# Substitutions in a minibinder against a leucine rich repeat variant

The target was a leucine rich repeat variant from Streptomyces.

Target sequence: MSEQGYVPDPQVHSNLAYFCQDAPAEMLLEVALRRQDPYLGLTHPNFPRHTLLRFADDPDPRRRPLALDSPESTGDLAERFTEDPHELVRARAAADPRLSPATVLQLLDSTHRIREAAIKNPQLPIPHLIRLLRAPATAQAAASNPALPTTVIHRLIDLACKPE

Starting binder: QYKVLDLDALSDAQKRKILEKIMEKYKKKGGFLSPGAEIKIEPEDFEDLGDLGKYTFRPLTQEEINKALDEA

Modelled complex:
Amino acid sequence: MSEQGYVPDPQVHSNLAYFCQDAPAEMLLEVALRRQDPYLGLTHPNFPRHTLLRFADDPDPRRRPLALDSPESTGDLAERFTEDPHELVRARAAADPRLSPATVLQLLDSTHRIREAAIKNPQLPIPHLIRLLRAPATAQAAASNPALPTTVIHRLIDLACKPE
Amino acid sequence: QYKVLDLDALSDAQKRKILEKIMEKYKKKGGFLSPGAEIKIEPEDFEDLGDLGKYTFRPLTQEEINKALDEA
Repeated sequence: MSEQGYVPDPQVHSNLAYFCQDAPAEMLLEVALRRQDPYLGLTHPNFPRHTLLRFADDPDPRRRPLALDSPESTGDLAERFTEDPHELVRARAAADPRLSPATVLQLLDSTHRIREAAIKNPQLPIPHLIRLLRAPATAQAAASNPALPTTVIHRLIDLACKPE
Repeated sequence: QYKVLDLDALSDAQKRKILEKIMEKYKKKGGFLSPGAEIKIEPEDFEDLGDLGKYTFRPLTQEEINKALDEA
């Protein structure tokens, strides 16, 4: 780690801020926004999640999904985002566990990225999840759904484990 | 020699990862995997399976999946 001859601008080159346990919250947010990497911001405990709701109406579609990571965000915001004009926002919303089951079902008619998020959404009604598990095209995504009943998982794994 | 998998010793997340691997083969072949094919899961394939040993799975046909799901 040679930084002896170079001191990074905290607003431009602040990967090092995310290694600092005491990094100030506003610095972490500023770095994440400048790098356009919202995943980076969510990795640090000081990241100011409570301020993220302000991005709900941000003109940048890469920033709007951050609003759903705020503890102050609601299922109503997630529902609104399923109709956002930008696919990135709709895809994040489709994964949100606060969506109603009816909304998750409607999202199954969407493009591939959004449909796959809906298949994995824990609010997907079980009969539909089971139907999707039968079909080769959707079975792997359906297997990833945390709502898949343990009895179904055990039965399928046991069936595949049996020696021929 | 492969061990019989004790599903009660695994977390729900581990079980789902195993099922995902089984279904990956189902997806890739469109349900037309040959009966003799094997799906091997080794500890290094899933970092959280740890010391559970080697596990071998056979591919499932759509008919077998449907029958198992009809019984659930």

All structures and outcomes described here were computed, and none was measured.

## Binder residues around target Arg134

The first step changed binder tyrosine 26 to phenylalanine in helix 1 and phenylalanine 57 to leucine in strand 2. Tyr26 had hydrogen-bonded to the target's Arg134 backbone and touched Pro136 and Ala139; Phe57 had rested against target Ala160 and Cys161. Predicted affinity was far lower, so the starting design stayed. Leu57 kept its partners while Phe26 had no stable contact, suggesting that the missing hydroxyl mattered.

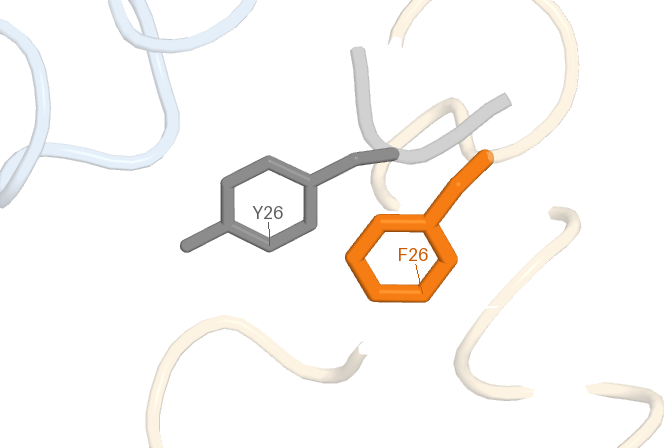
Tyrosine 26 to phenylalanine, old binder overlaid on the new pose, with the old side chain gray, the new orange, and no target residue (otherwise blue) near enough to draw. Only one of the repeated predictions is pictured each time, with dashes for its possible hydrogen bonds; some don't hold up in repeat predictions, and the text doesn't count them.

In helix 2, the next step changed isoleucine 65 to valine and asparagine 66 to tyrosine. Ile65 had touched target Leu156, and Asn66 had hydrogen-bonded to target Arg134. Predicted affinity was essentially unchanged, and neither substitution was kept. Val65 only grazed the target, but Tyr66 lay against Arg134, perhaps offsetting the lost hydrogen bonds.

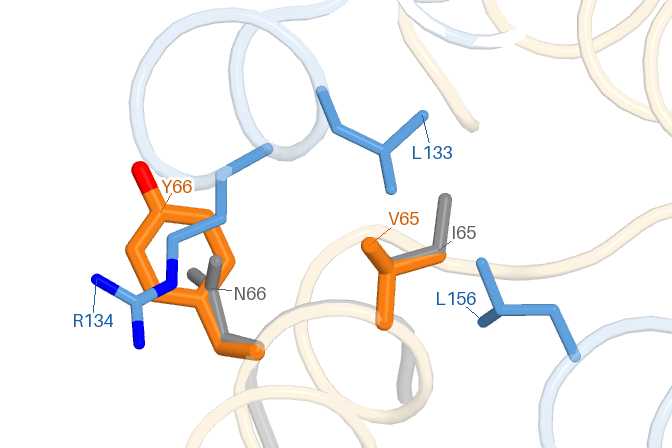
Isoleucine 65 to valine and asparagine 66 to tyrosine, with target Leu133, Arg134 and Leu156.

## The binder's helices and loops

Leucine 7 to tryptophan came with leucine 69 to tryptophan. Loop residue Leu7 had touched target His154 and Ile157; Leu69, in helix 2, had touched target Ile130, Leu133 and Arg134. The pair was predicted to weaken binding greatly. No reliable pose emerged, leaving the extra bulk only a possible cause.

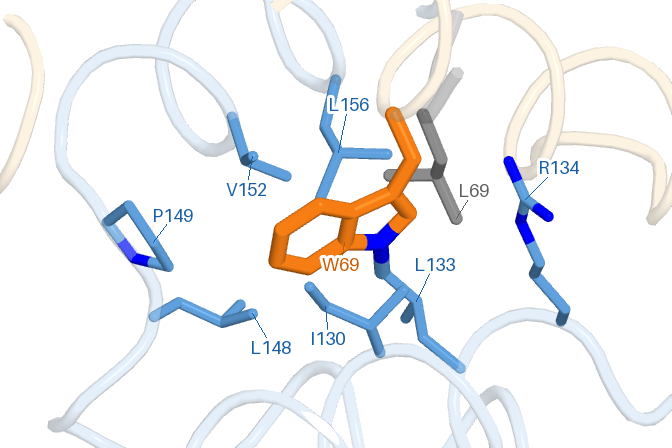
Leucine 69 to tryptophan, with target Ile130, Leu133 and Arg134.

Another step combined leucine 19 to proline with tyrosine 26 to phenylalanine, again removing the hydroxyl bonded to target Arg134. Leu19, in helix 1, had contacted target Ala143, Ile153, Leu156 and Ile157. Predicted affinity was much lower, and the pose uncertain. Proline lacks a backbone amide hydrogen and may have disrupted the helix.

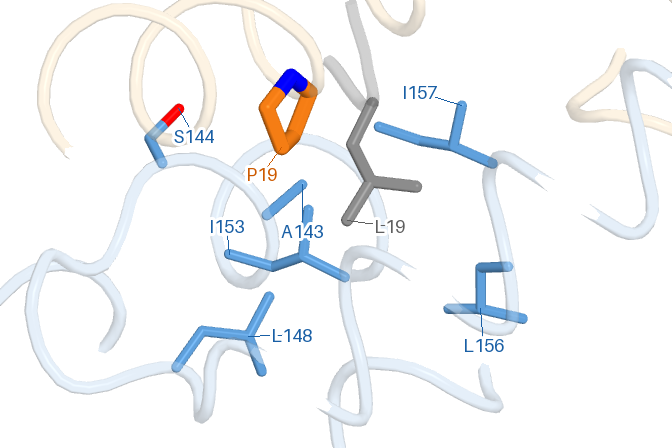
Leucine 19 to proline, overlaid on the earlier pose, with target Ala143, Ile153, Leu156 and Ile157.

Next came glutamate 20 to threonine and leucine 69 to valine. Glu20, in helix 1, had touched target Ala143 and hydrogen-bonded to Ser144; Leu69 had lain against target Ile130, Leu133 and Arg134. This was predicted to weaken binding. Thr20 scarcely reached Ser144, and both Val69 and binder Tyr26 lost Arg134, which may explain the decline.

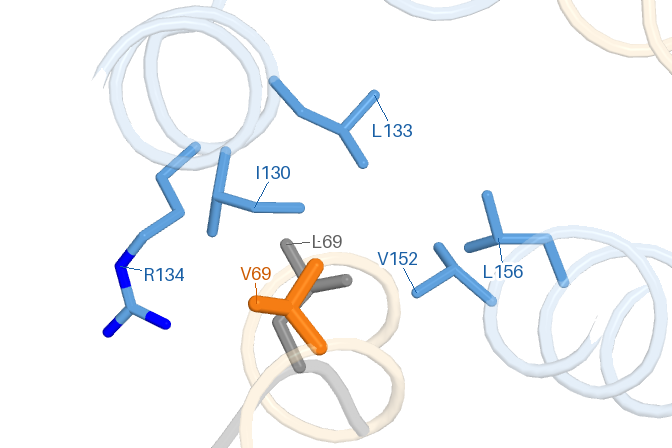
Leucine 69 to valine, with target Ile130, Leu133 and Arg134.

Leucine 60 to valine was paired with aspartate 70 to glutamate. Loop residue Leu60 had contacted target Leu159 and Ala160, while Asp70, in helix 2, had formed a salt bridge with target Arg134. Predicted affinity was far lower, with no dependable pose. Both substitutions preserved chemical character, so shape or reach may have mattered.

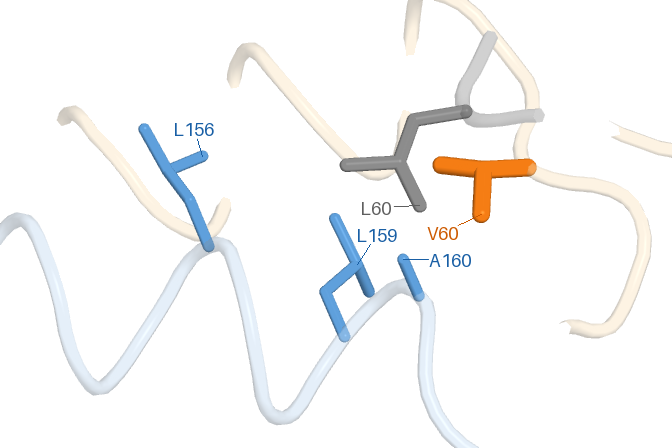
Leucine 60 to valine, with target Leu156, Leu159 and Ala160.

Helix 2 then received glutamine 62 to phenylalanine and glutamate 71 to aspartate. Gln62 had brushed target Arg134 and Pro136, and Glu71 target Arg155. Together the substitutions were predicted to weaken binding sharply. Phe62 settled against Pro136 and Asp71 still skimmed Arg155; these contacts did not explain the loss.

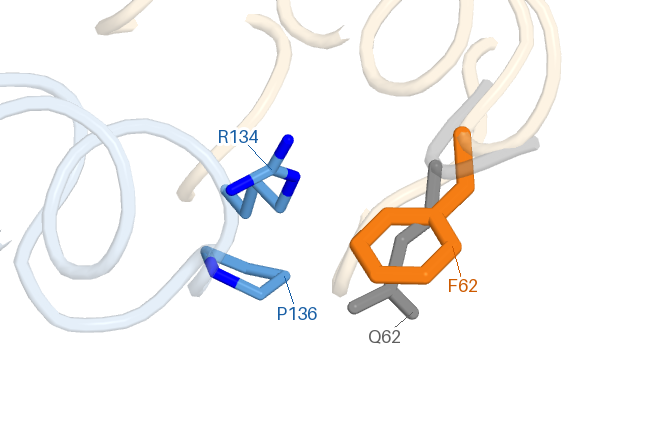
Glutamine 62 to phenylalanine, with target Arg134 and Pro136.

## The target's C-terminal end

The following step altered two loops, with leucine 7 to alanine and arginine 58 to methionine. Leu7 had touched target His154 and Ile157; Arg58 had made a backbone-to-backbone hydrogen bond with target Ala160 and a salt bridge with Glu164. Predicted affinity was much lower. The pose was unreliable, but lost charge pairing and reduced hydrophobic surface were plausible causes.

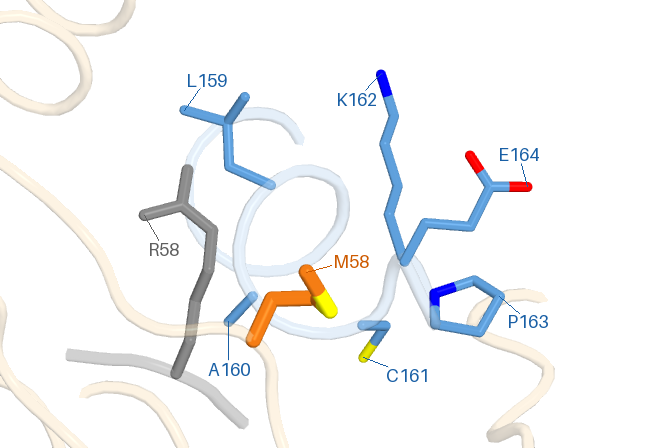
Arginine 58 to methionine, with target Ala160, Lys162 and Glu164.

Arginine 58 to proline, at the same contact with target Ala160 and Glu164, accompanied alanine 72 to asparagine. Terminal Ala72 had grazed target Val152 and Arg155. The pair was predicted to weaken binding greatly, and the binder could not be placed confidently. Proline offers neither a positive charge nor a backbone hydrogen-bond donor, which may have contributed.

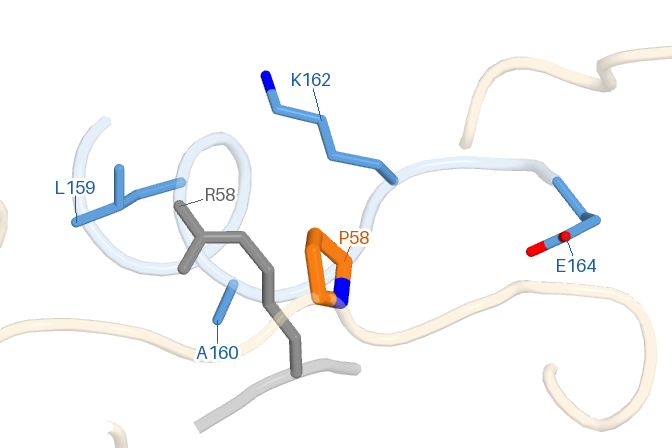
Arginine 58 to proline, with target Leu159, Ala160, Lys162 and Glu164.

## Helix 1 and the target from Leu133 to Pro146

Leucine 19 to valine and methionine 23 to arginine both altered helix 1. Leu19 had contacted target Ala143, Ile153, Leu156 and Ile157, and Met23 target Leu133, Ala139 and Gln140. Predicted affinity was far lower, without a trustworthy pose. A shorter side chain and a new charge probably suited this largely nonpolar surface poorly.

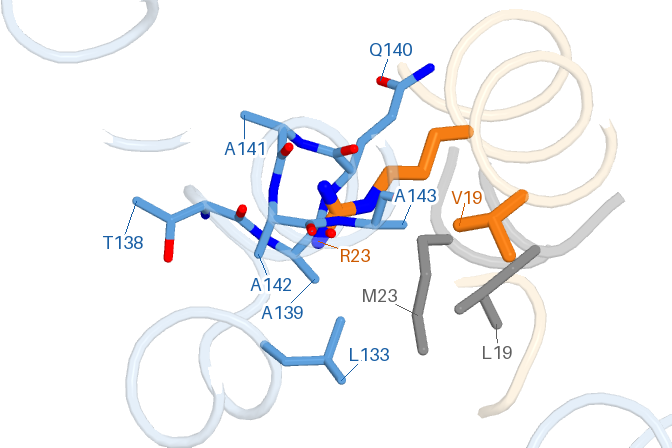
Methionine 23 to arginine and leucine 19 to valine, overlaid on the earlier pose, with target Leu133, Ala139, Gln140 and Ala143.

The next step joined lysine 27 to leucine, in helix 1, with leucine 69 to tryptophan. Lys27 had touched target Pro136, and Leu69 target Ile130, Leu133 and Arg134. Predicted affinity was much lower, and the starting binder was still the best design so far. Leu27 met target Gln140, and Trp69 added target Ile126, Leu148, Pro149 and Val152. However, Trp69 and binder Tyr26 both lost Arg134, suggesting that broader packing could not replace that contact.

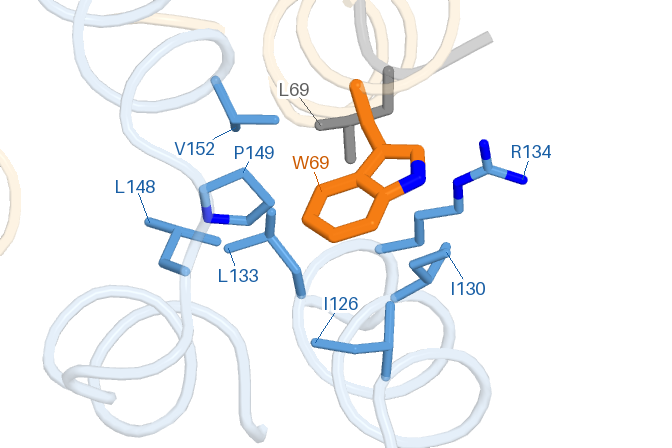
Leucine 69 to tryptophan, with target Ile126, Ile130, Leu133, Arg134 and Val152.

Glutamate 20 to lysine came with alanine 37 to aspartate. Glu20 had contacted target Ala143 and Ser144; loop residue Ala37 had no lasting target contact. Predicted affinity was higher, and both substitutions were carried forward. Lys20 only brushed target Gln140 and Asp37 stayed unengaged, but binder Arg16 gained hydrogen bonds to the target backbone at Asn145 and Pro146, and binder Lys15 reached target Ile157. The benefit may therefore have been indirect.

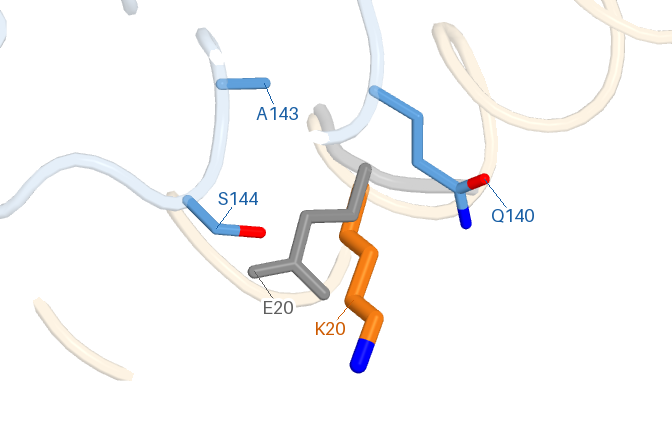
Glutamate 20 to lysine, with target Gln140, Ala143 and Ser144.

That design received lysine 27 to serine and threonine 61 to serine. Lys27 had rested on target Pro136, while loop residue Thr61 had no stable target partner. The pair was predicted to strengthen binding and gave the best design so far. Ser27 hydrogen-bonded to the target backbone at Pro136 and Gln140, while Ser61 remained unengaged. The short hydroxyl-bearing side chain at 27 was the likelier cause, though it was never tested alone.

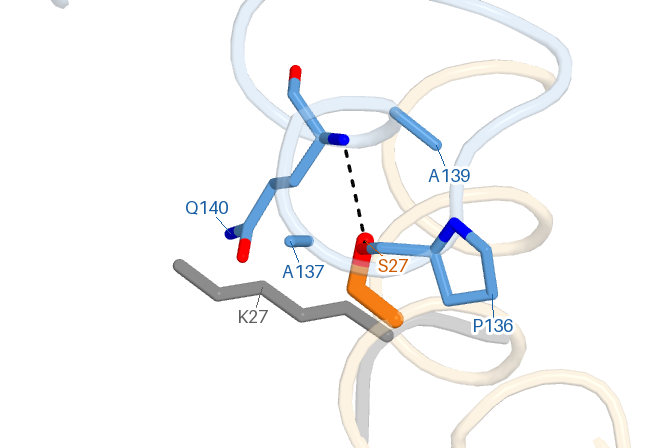
Lysine 27 to serine, with target Pro136, Ala137, Ala139 and Gln140.

## The surfaces near target His154 and Pro136

Lysine 15 to alanine was combined with glutamate 47 to proline. Lys15, in helix 1, had hydrogen-bonded to target His154; loop residue Glu47 had made no persistent target contact. Predicted affinity stayed about level, and neither substitution was kept. Ala15 only skimmed target Ile153, His154 and Ile157, so the hydrogen bond appeared dispensable.

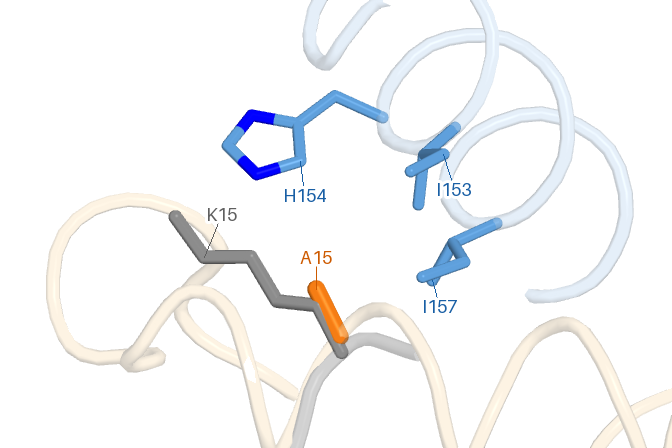
Lysine 15 to alanine, with target Ile153, His154 and Ile157.

Tyrosine 26 to leucine accompanied glycine 30 to valine. Tyr26 had engaged target Arg134, Pro136 and Ala139, and loop residue Gly30 had grazed Pro136. Predicted affinity was lower, and the pair was dropped. Leu26 barely reached Pro136 and Ala139, Val30 made no stable contact, and binder Ser27 lost its bond to Pro136. Like phenylalanine, leucine lacks the hydroxyl for the Arg134 backbone, a likely contributor.

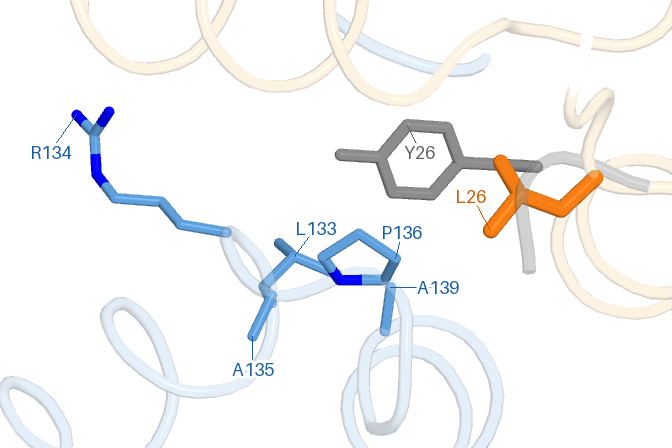
Tyrosine 26 to leucine, with target Arg134, Pro136 and Ala139.

Serine 27 to tyrosine came with leucine 69 to phenylalanine. Ser27 had bonded to target Pro136 and Gln140, and Leu69 had touched target Ile130, Leu133 and Arg134. The step was predicted to weaken binding greatly and was discarded. Tyr27 lay against target Pro136 and Ala137 without those hydrogen bonds. Phe69, like tryptophan, reached target Ile126, Leu148 and Val152 but lost Arg134. Either loss could have mattered.

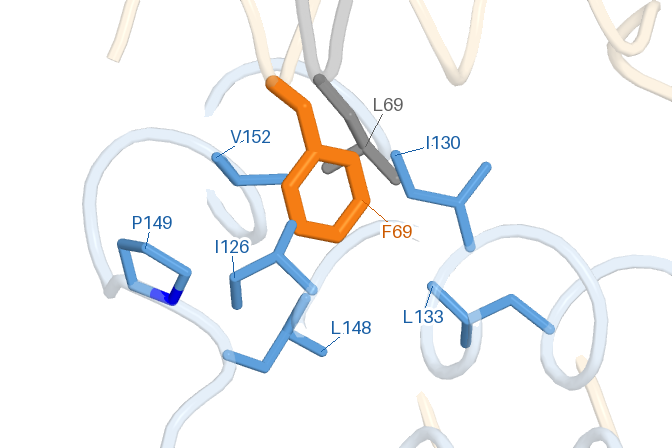
Leucine 69 to phenylalanine, old binder overlaid on the new pose, with target Ile126, Ile130, Leu133, Leu148 and Val152.

Leucine 7 to asparagine was paired with alanine 72 to isoleucine. Leu7 had touched target His154 and Ile157, and Ala72 had brushed target Arg155. Predicted affinity was about the same, and the pair was not adopted. Asn7 hydrogen-bonded to the His154 backbone and Ile72 rested against target Val152 and Arg155, possibly balancing the lost leucine contacts.

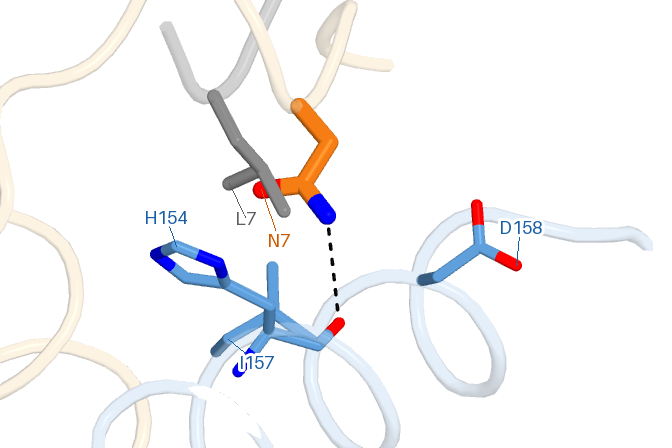
Leucine 7 to asparagine, with target His154, Ile157 and Asp158.

## The whole interface

The best design overall carried Lys20, Ser27, Asp37 and Ser61, with higher predicted affinity than the start and a confidently modelled interface.

Final binder: QYKVLDLDALSDAQKRKILKKIMEKYSKKGGFLSPGDEIKIEPEDFEDLGDLGKYTFRPLSQEEINKALDEA

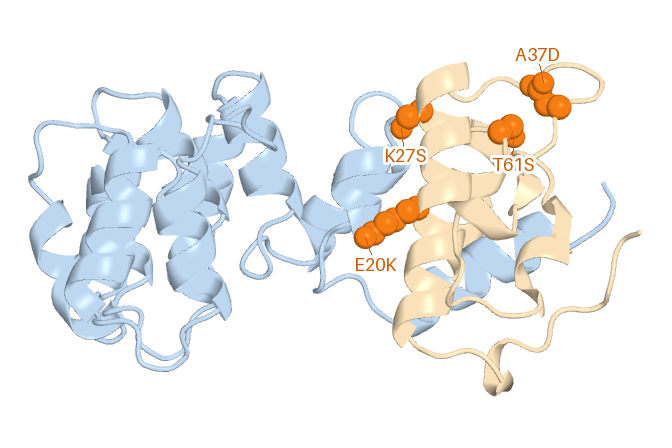
The final complex, target pale blue and binder pale orange, with side chains that differ from the start as orange spheres.

The predictions favored nonpolar binder side chains at Ile18, Leu19, Ile22, Met23, Phe57, Leu60 and Leu69, covering the target's helices. Around these they favored polar groups: Tyr26, Ser27 and Arg16 bonding to the target backbone, Arg58 at the target's C-terminal end, and Asp70 pairing with target Arg134. Binder positions 15, 65 and 66 tolerated the substitutions tried.

The predictions disfavored removing the hydroxyl at binder position 26, aromatic rings or valine at 69, proline or valine at 19, a positive charge at 23, and replacing Arg58. Variants with Val60 and Glu70, or Phe62 and Asp71, also fared poorly. Because substitutions always came in pairs, each preference for a single position remained an inference.